# A nanobody against the flagellar chaperone FliS

The target is FliS from Campylobacterales, a chaperone that escorts flagellin for secretion. The site is a largely helical surface where a hydrophobic patch adjoins a row of charged side chains.

Target sequence: MRQSAYNAYTQNQTGVYSPEKLIEMLYEGLLKFTSLAKRAIEMDDMEAKANYINRSTDIFIELLDSLSNDGSQMTAYLSGLYMHQIKSLAEANRKNSTQELDTIIHVVKVLLETWREETHVAAEVA

Starting nanobody: QVQLVESGGGLVQPGRSLRLSCAASGYDFPLYRHAWYRQAPGKQRELVASINVVGRTNYADSVKGRFTISRDNGKNTVYLQMNSLKPEDTAVYYCNVRRNLYWGQGTQVTVSS

Numbering runs sequentially along each chain rather than following an antibody scheme. All structures and binding outcomes here are predicted, not measured.

At the outset, the binder's CDR1 and CDR2 loops meet the target's hydrophobic Leu22, Ile23, Met25 and Leu26. Polar groups from the binder engage the target's Asp58, Glu62 and the stretch from Asp65 to Leu67. Each step mutates the working design, the best one so far, and is judged against it.

## The acidic row and the backbone beyond it

Step 1 introduces R33Y, N52H and R99I, and predicted binding is diminished. Originally, the backbone of binder Arg33 hydrogen-bonds to target Glu62, binder Asn52 bonds to the backbone of target Asp65, and binder Arg99 rests on target Ile61. The mutant has no reliable placement. Losing positive charge near an acidic surface may contribute.

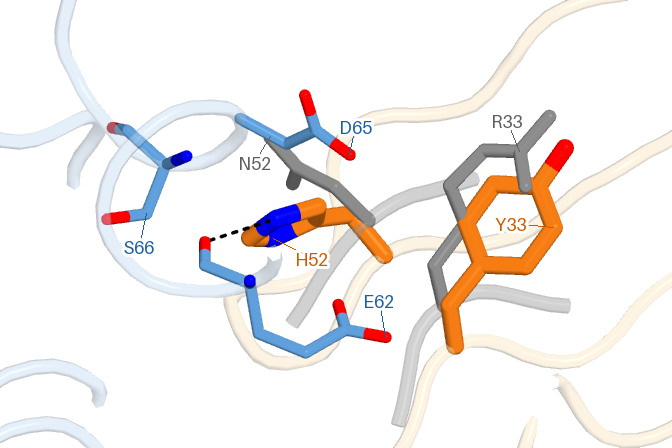
N52H and R33Y near target Glu62, Asp65 and Ser66, with old side chains gray, new ones orange and target residues blue. Dashes in these pictures mark polar contacts in a single prediction; some don't hold up in repeat predictions, and the text doesn't count them.

In step 2, the model estimates that R56W with R98T weakens binding. Binder Arg56 donates hydrogen bonds to the target backbone at Asp65, Ser66 and Leu67, a reach that tryptophan cannot match. Binder Arg98 forms a salt bridge with target Asp58, though it lies near the like-charged target Arg55. With both replaced, the pose becomes uncertain.

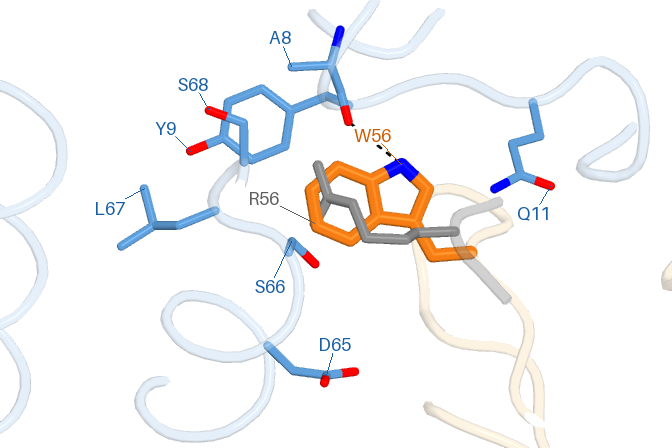
R56W beside target residues Asp65 to Ser68.

In step 3, the binder bearing G55N and R56W is predicted to engage FliS less tightly than the working design. Binder Gly55 has no consistent contact to lose, so suspicion falls again on the loss of Arg56, although no dependable pose emerges to confirm it.

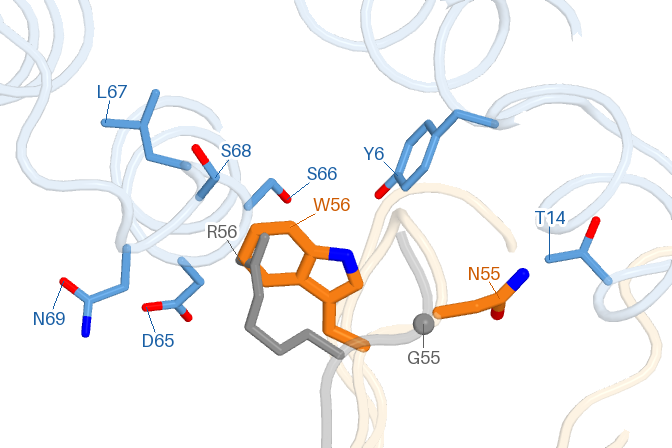
R56W and G55N near target Thr14 and Asp65 to Asn69.

Given R33K alone in step 4, the model expects improved binding. This CDR1 residue keeps its backbone hydrogen bond to target Glu62 and adds a salt bridge with target Asp65. The charge is unchanged, so the shorter lysine probably just places it better against the carboxylate. R33K enters the working design.

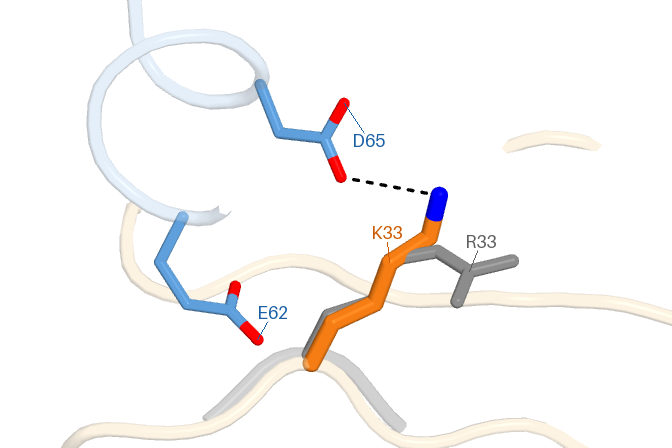
R33K with target Glu62 and Asp65.

Relative to that design, the step 5 variant, with P30H, K33R and R56K, is predicted to bind far worse, and the model cannot settle on a pose. This step undoes the preceding mutation, removes the binder proline lying against target Tyr17, and replaces the branched hydrogen-bond donor of binder Arg56 with a simple amine. Their separate costs are unknown.

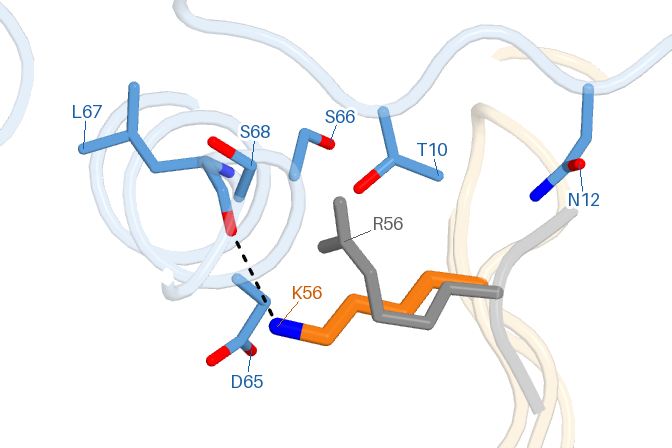
R56K near target Asn12 and Asp65 to Ser68.

## The margins of the interface

Step 6 makes Y32K and G55N, and predicted binding is about preserved. Binder position 32 only grazes target Glu62 with either side chain, while position 55 trades a faint contact with target Thr14 for one with Gln13. Binder Arg98 loses its salt bridge to target Asp58 as binder Arg99 settles against that residue. The working design stays unchanged.

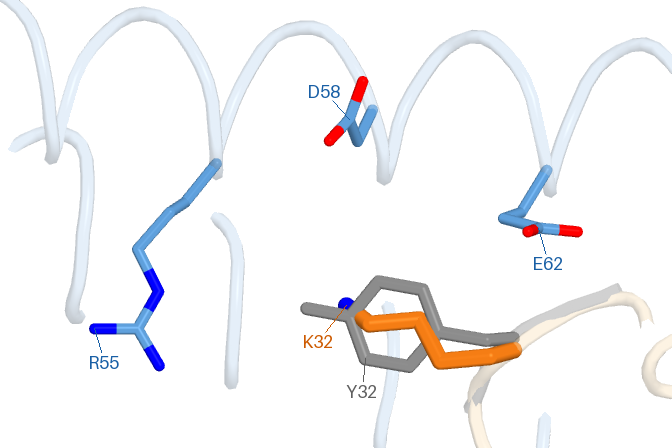
Y32K near target Arg55, Asp58 and Glu62.

In step 7, the model estimates that N100F sharply reduces binding. Asn100, in the binder's CDR3, makes no lasting contact with FliS, yet the mutant lacks a credible pose. Contacts do not explain this; an effect on loop shape is possible.

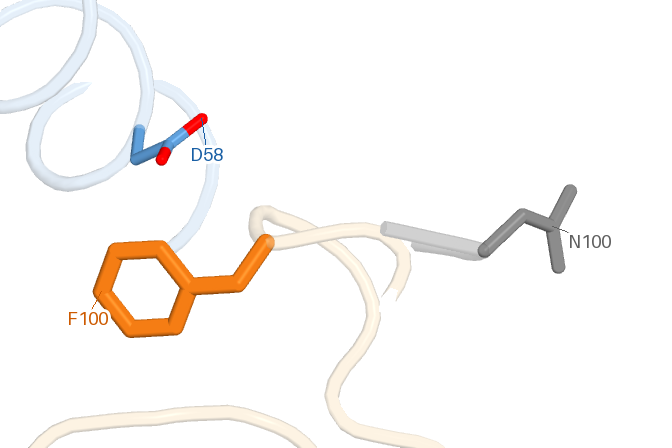
N100F near target Asp58, with the variant laid onto the earlier design's pose.

In step 8, the binder bearing Y32F and N52D is predicted to hold FliS much less tightly, with no well-defined placement. Binder Tyr32 only brushes target Glu62, but binder Asn52 bonds to the backbone of target Asp65. Aspartate lacks the amide donor and brings negative charge toward an acidic surface, making it the likelier culprit.

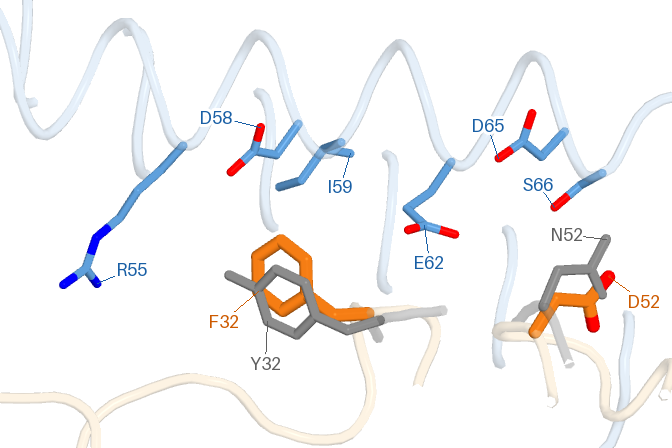
Y32F and N52D near target Asp58, Glu62, Asp65 and Ser66.

Given P30V and G55F in step 9, the model expects diminished binding and cannot position the binder confidently. Binder Pro30 had rested on target Tyr17, and binder Gly55 had skimmed target Thr14. Proline and glycine both have unusual backbone preferences, so either replacement might distort its loop.

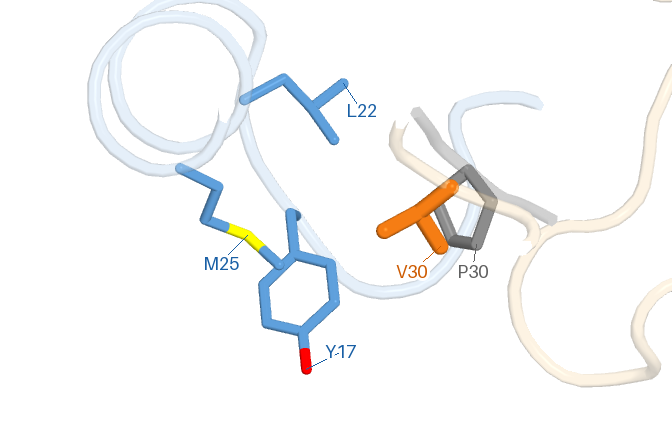
P30V near target Tyr17, Leu22 and Met25.

## The hydrophobic patch and its charged neighbors

Relative to the working design, the step 10 variant, with Y32K and V54I, is predicted to bind better. Binder Lys32 remains at the fringe of target Glu62. In CDR2, Val54 had contacted target Ser66, whereas Ile54 also reaches target Pro19 and Ile23. The extra methyl group plausibly fills a hydrophobic gap, though it is not tested alone. Both mutations are carried forward.

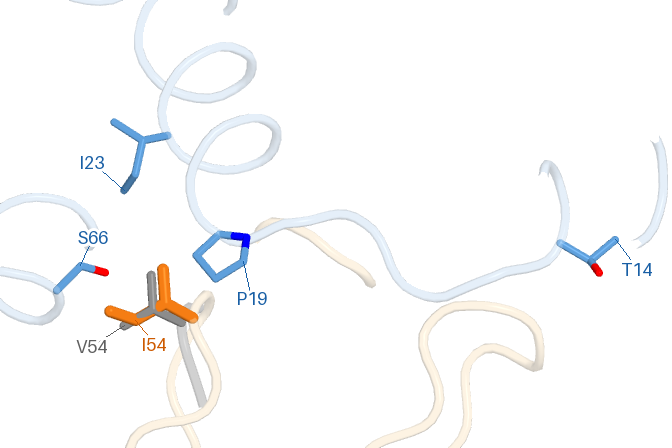
V54I among target Thr14, Pro19, Ile23 and Ser66.

Step 11 combines L31F and R99L, and predicted binding is greatly diminished. Binder Phe31 keeps the leucine's contacts with target Met25 and Leu26 and extends to Gly29, Phe33 and Ile59. Binder Asp28 and Lys32 gain salt bridges to target Arg55 and Asp58, respectively.

However, binder Leu99 retains neither the arginine's bridge to target Asp58 nor its packing on Ile61. The binder's Pro30, Asn52 and Val53 also lose their holds on target Tyr17, Asp65 and Leu22, respectively. The losses apparently outweigh the gains.

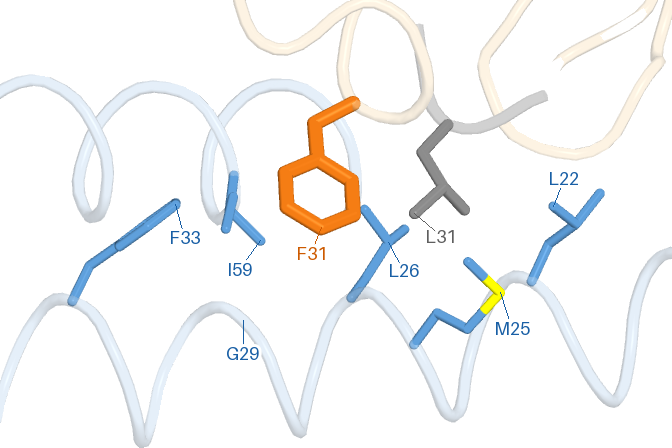
L31F among target Met25, Leu26, Gly29, Phe33 and Ile59.

In step 12, the model estimates that K33E, I54V and R56V together severely weaken binding, leaving no trustworthy pose. Glutamate puts a like charge where binder Lys33 paired with target Asp65. The valines shorten the side chain that reached target Pro19 and Ile23 and remove the one that bonded to the target backbone. Any of these could hurt.

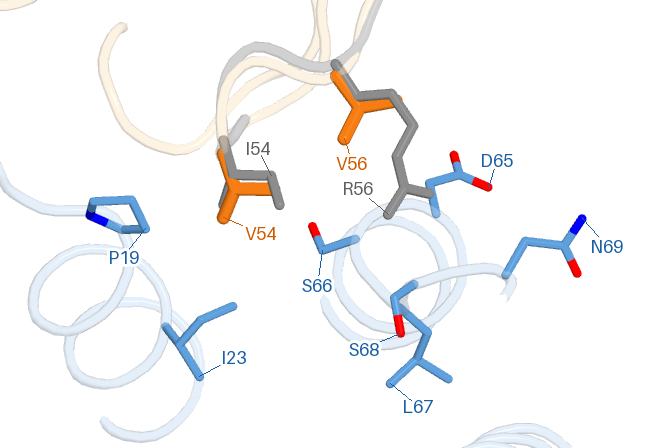
I54V and R56V near target Pro19, Ile23 and Asp65 to Asn69.

In step 13, the binder bearing K32Y and R98G is predicted to engage less tightly. Binder Tyr32 only skirts target Arg55, Asp58 and Glu62, and glycine offers nothing in place of the salt bridge from binder Arg98 to target Asp58. Binder Val53 gains contact with target Leu26, but binder Lys33 stops packing against target Asp65. The modelled hold on the acidic row seems looser.

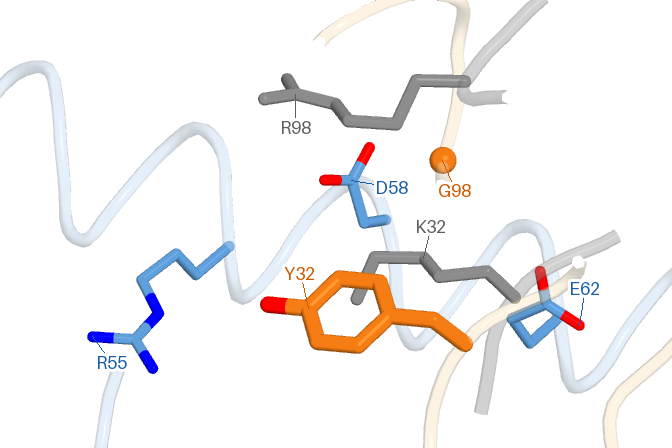
K32Y and R98G near target Arg55, Asp58 and Glu62.

Given K32Y and I54L in step 14, the model expects weaker binding. Binder Leu54 keeps the isoleucine's partners and adds target Leu22, while Tyr32 again touches little. However, binder Lys33 loses its packing on target Asp65, binder Arg56 loses its bond to target Ser66, and binder Arg98 sits near the like charge of target Arg55. Wider hydrophobic contact does not appear to compensate.

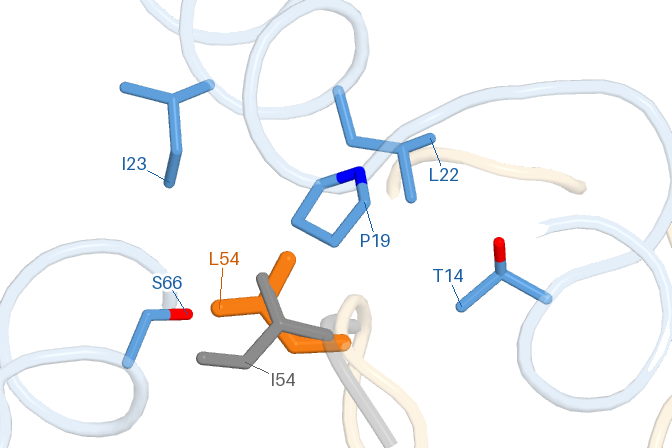
I54L among target Pro19, Leu22, Ile23 and Ser66.

Relative to the working design, the step 15 variant, with L31F, V53T and R56E, is expected to bind far worse. No convincing pose shows where the new ring sits. Threonine adds a hydroxyl where binder Val53 meets target Leu22 and Glu62, and glutamate cannot donate the hydrogen bonds of binder Arg56. Either could be unfavorable.

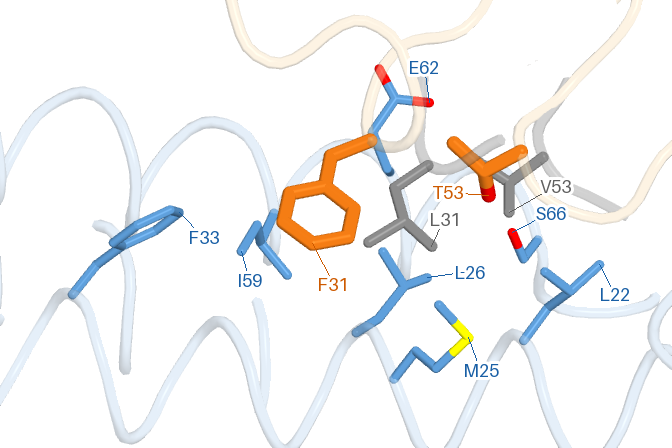
L31F and V53T near target Leu22, Leu26, Phe33 and Glu62.

Step 16 introduces L31V, N52M and R56S; predicted binding falls steeply and the placement is unresolved. Valine offers less surface to target Met25 and Leu26, methionine cannot reproduce the bonds from binder Asn52 to target Asp65, and serine is probably too short to stand in for binder Arg56.

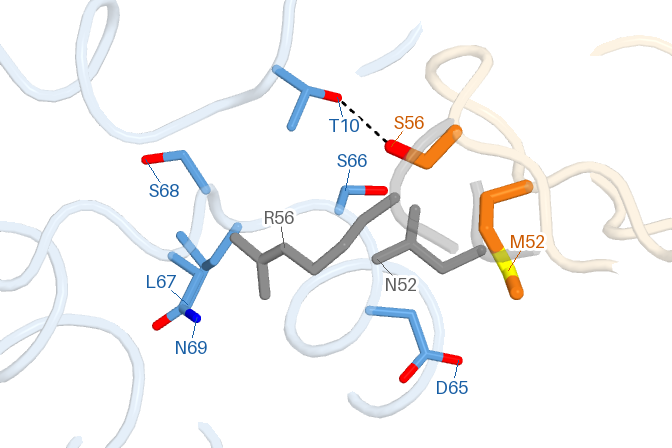
R56S and N52M near target residues Asp65 to Asn69.

## Where CDR1 and CDR3 meet the helices

In step 17, the model estimates that L31F, R98H and R99L together boost binding. The pose shifts. Binder Phe31 leaves target Met25 and lies against Leu26, Gly29, Phe33 and Ile59, where the glycine presumably leaves room for a ring. Binder His98 gives up the arginine's bridge to target Asp58 and instead packs against and hydrogen-bonds to target Glu62. Binder Leu99 also drops a bridge to Asp58 but keeps contact with target Ile61.

Binder Lys32 now pairs with target Asp58, and binder Asp28 bridges to target Arg55 while touching Phe33. As in step 11, the binder's Pro30, Asn52 and Val53 release target Tyr17, Asp65 and Leu22. The two variants differ only by R98H, so histidine makes the difference in this background, perhaps by seating CDR3 so that Leu99 reaches its partner. All three mutations join the working design.

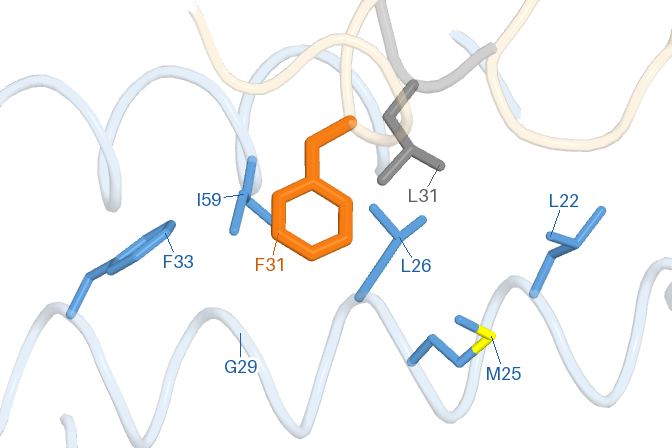
L31F among target Leu26, Gly29, Phe33 and Ile59.

In step 18, the binder bearing P30D and F31L is predicted to engage FliS far less tightly. Binder Asp30 hardly reaches target Tyr17 and Leu22, and the proline it replaces no longer had a steady contact. Binder Leu31 falls back to target Met25 and Leu26, abandoning Gly29, Phe33 and Ile59. Binder Asp28 loses both partners, and binder Val53 leaves target Leu26. New contacts from binder Arg56 to target Leu67 and binder Leu99 to target Asp58 seem poor compensation.

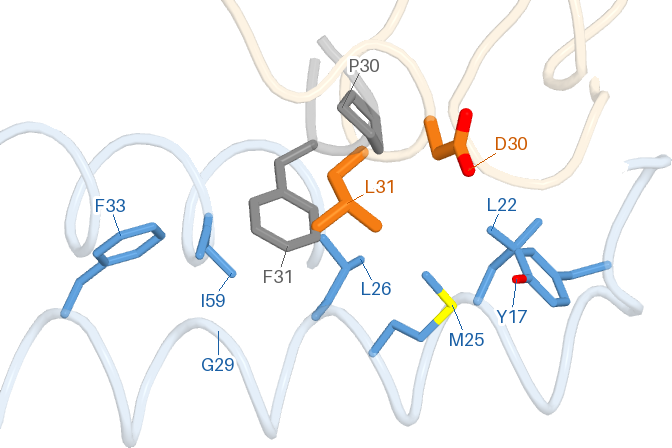
F31L and P30D near target Tyr17, Met25, Leu26 and Phe33.

Given V53I alone in step 19, the model expects greatly diminished binding. The larger binder residue keeps target Leu26 and Glu62 and adds Ser66. Yet binder Phe31 loses target Gly29 and Phe33, and binder Asp28 also loses Phe33. The added methyl group may act as a wedge that lifts CDR1 away.

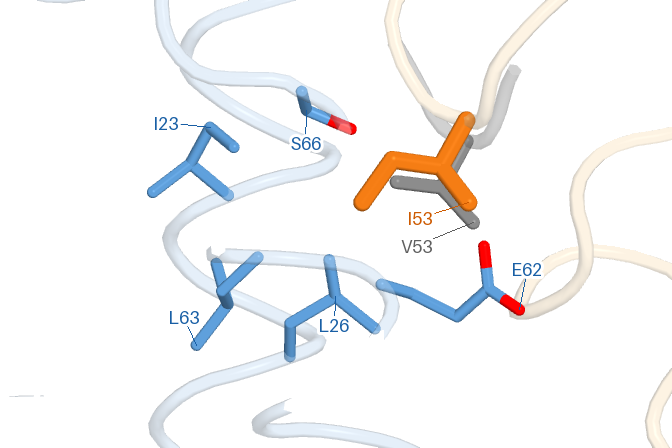
V53I among target Leu26, Glu62 and Ser66.

## The interface as a whole

The best design is that of step 17, carrying L31F, Y32K, R33K, V54I, R98H and R99L. It is predicted to bind far better than the starting nanobody, with a confidently modelled interface.

Final sequence: QVQLVESGGGLVQPGRSLRLSCAASGYDFPFKKHAWYRQAPGKQRELVASINVIGRTNYADSVKGRFTISRDNGKNTVYLQMNSLKPEDTAVYYCNVHLNLYWGQGTQVTVSS

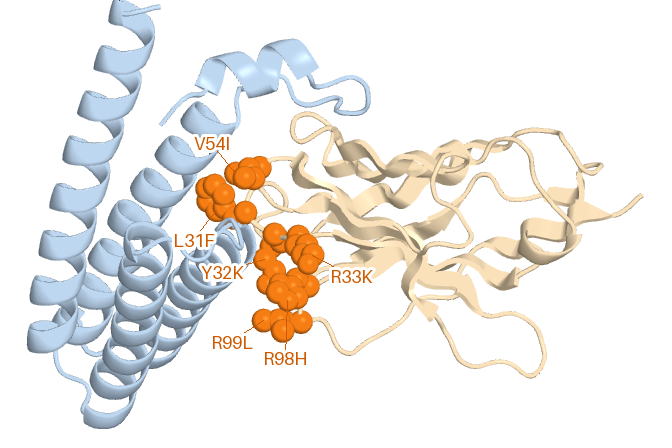
The final complex, with the target pale blue, the binder pale orange and side chains that differ from the start as orange spheres.

On the hydrophobic patch, the predictions favor closely fitted side chains: an aromatic ring at binder position 31 against target Leu26, Gly29, Phe33 and Ile59, a compact valine at 53, and isoleucine at 54 against target Pro19 and Ile23. Along the charged row, they favor binder Asp28 opposite target Arg55, and lysines at 32 and 33 opposite target Asp58 and Asp65. In CDR3, they favor His98 on target Glu62 together with Leu99 on target Ile61. Binder Arg56, bonded to the backbone of target Ser66, is worth keeping: every variant without it is predicted to fare worse, although each carries other mutations too.

The predictions argue against extra bulk at binder position 53, phenylalanine at 100, and pairing Phe31 with Leu99 while Arg98 remains. More tentatively, they disfavor acidic residues at binder positions 33, 52 and 56, near target Asp65. A larger side chain appears to help only when the neighboring loops can still sit well on the target.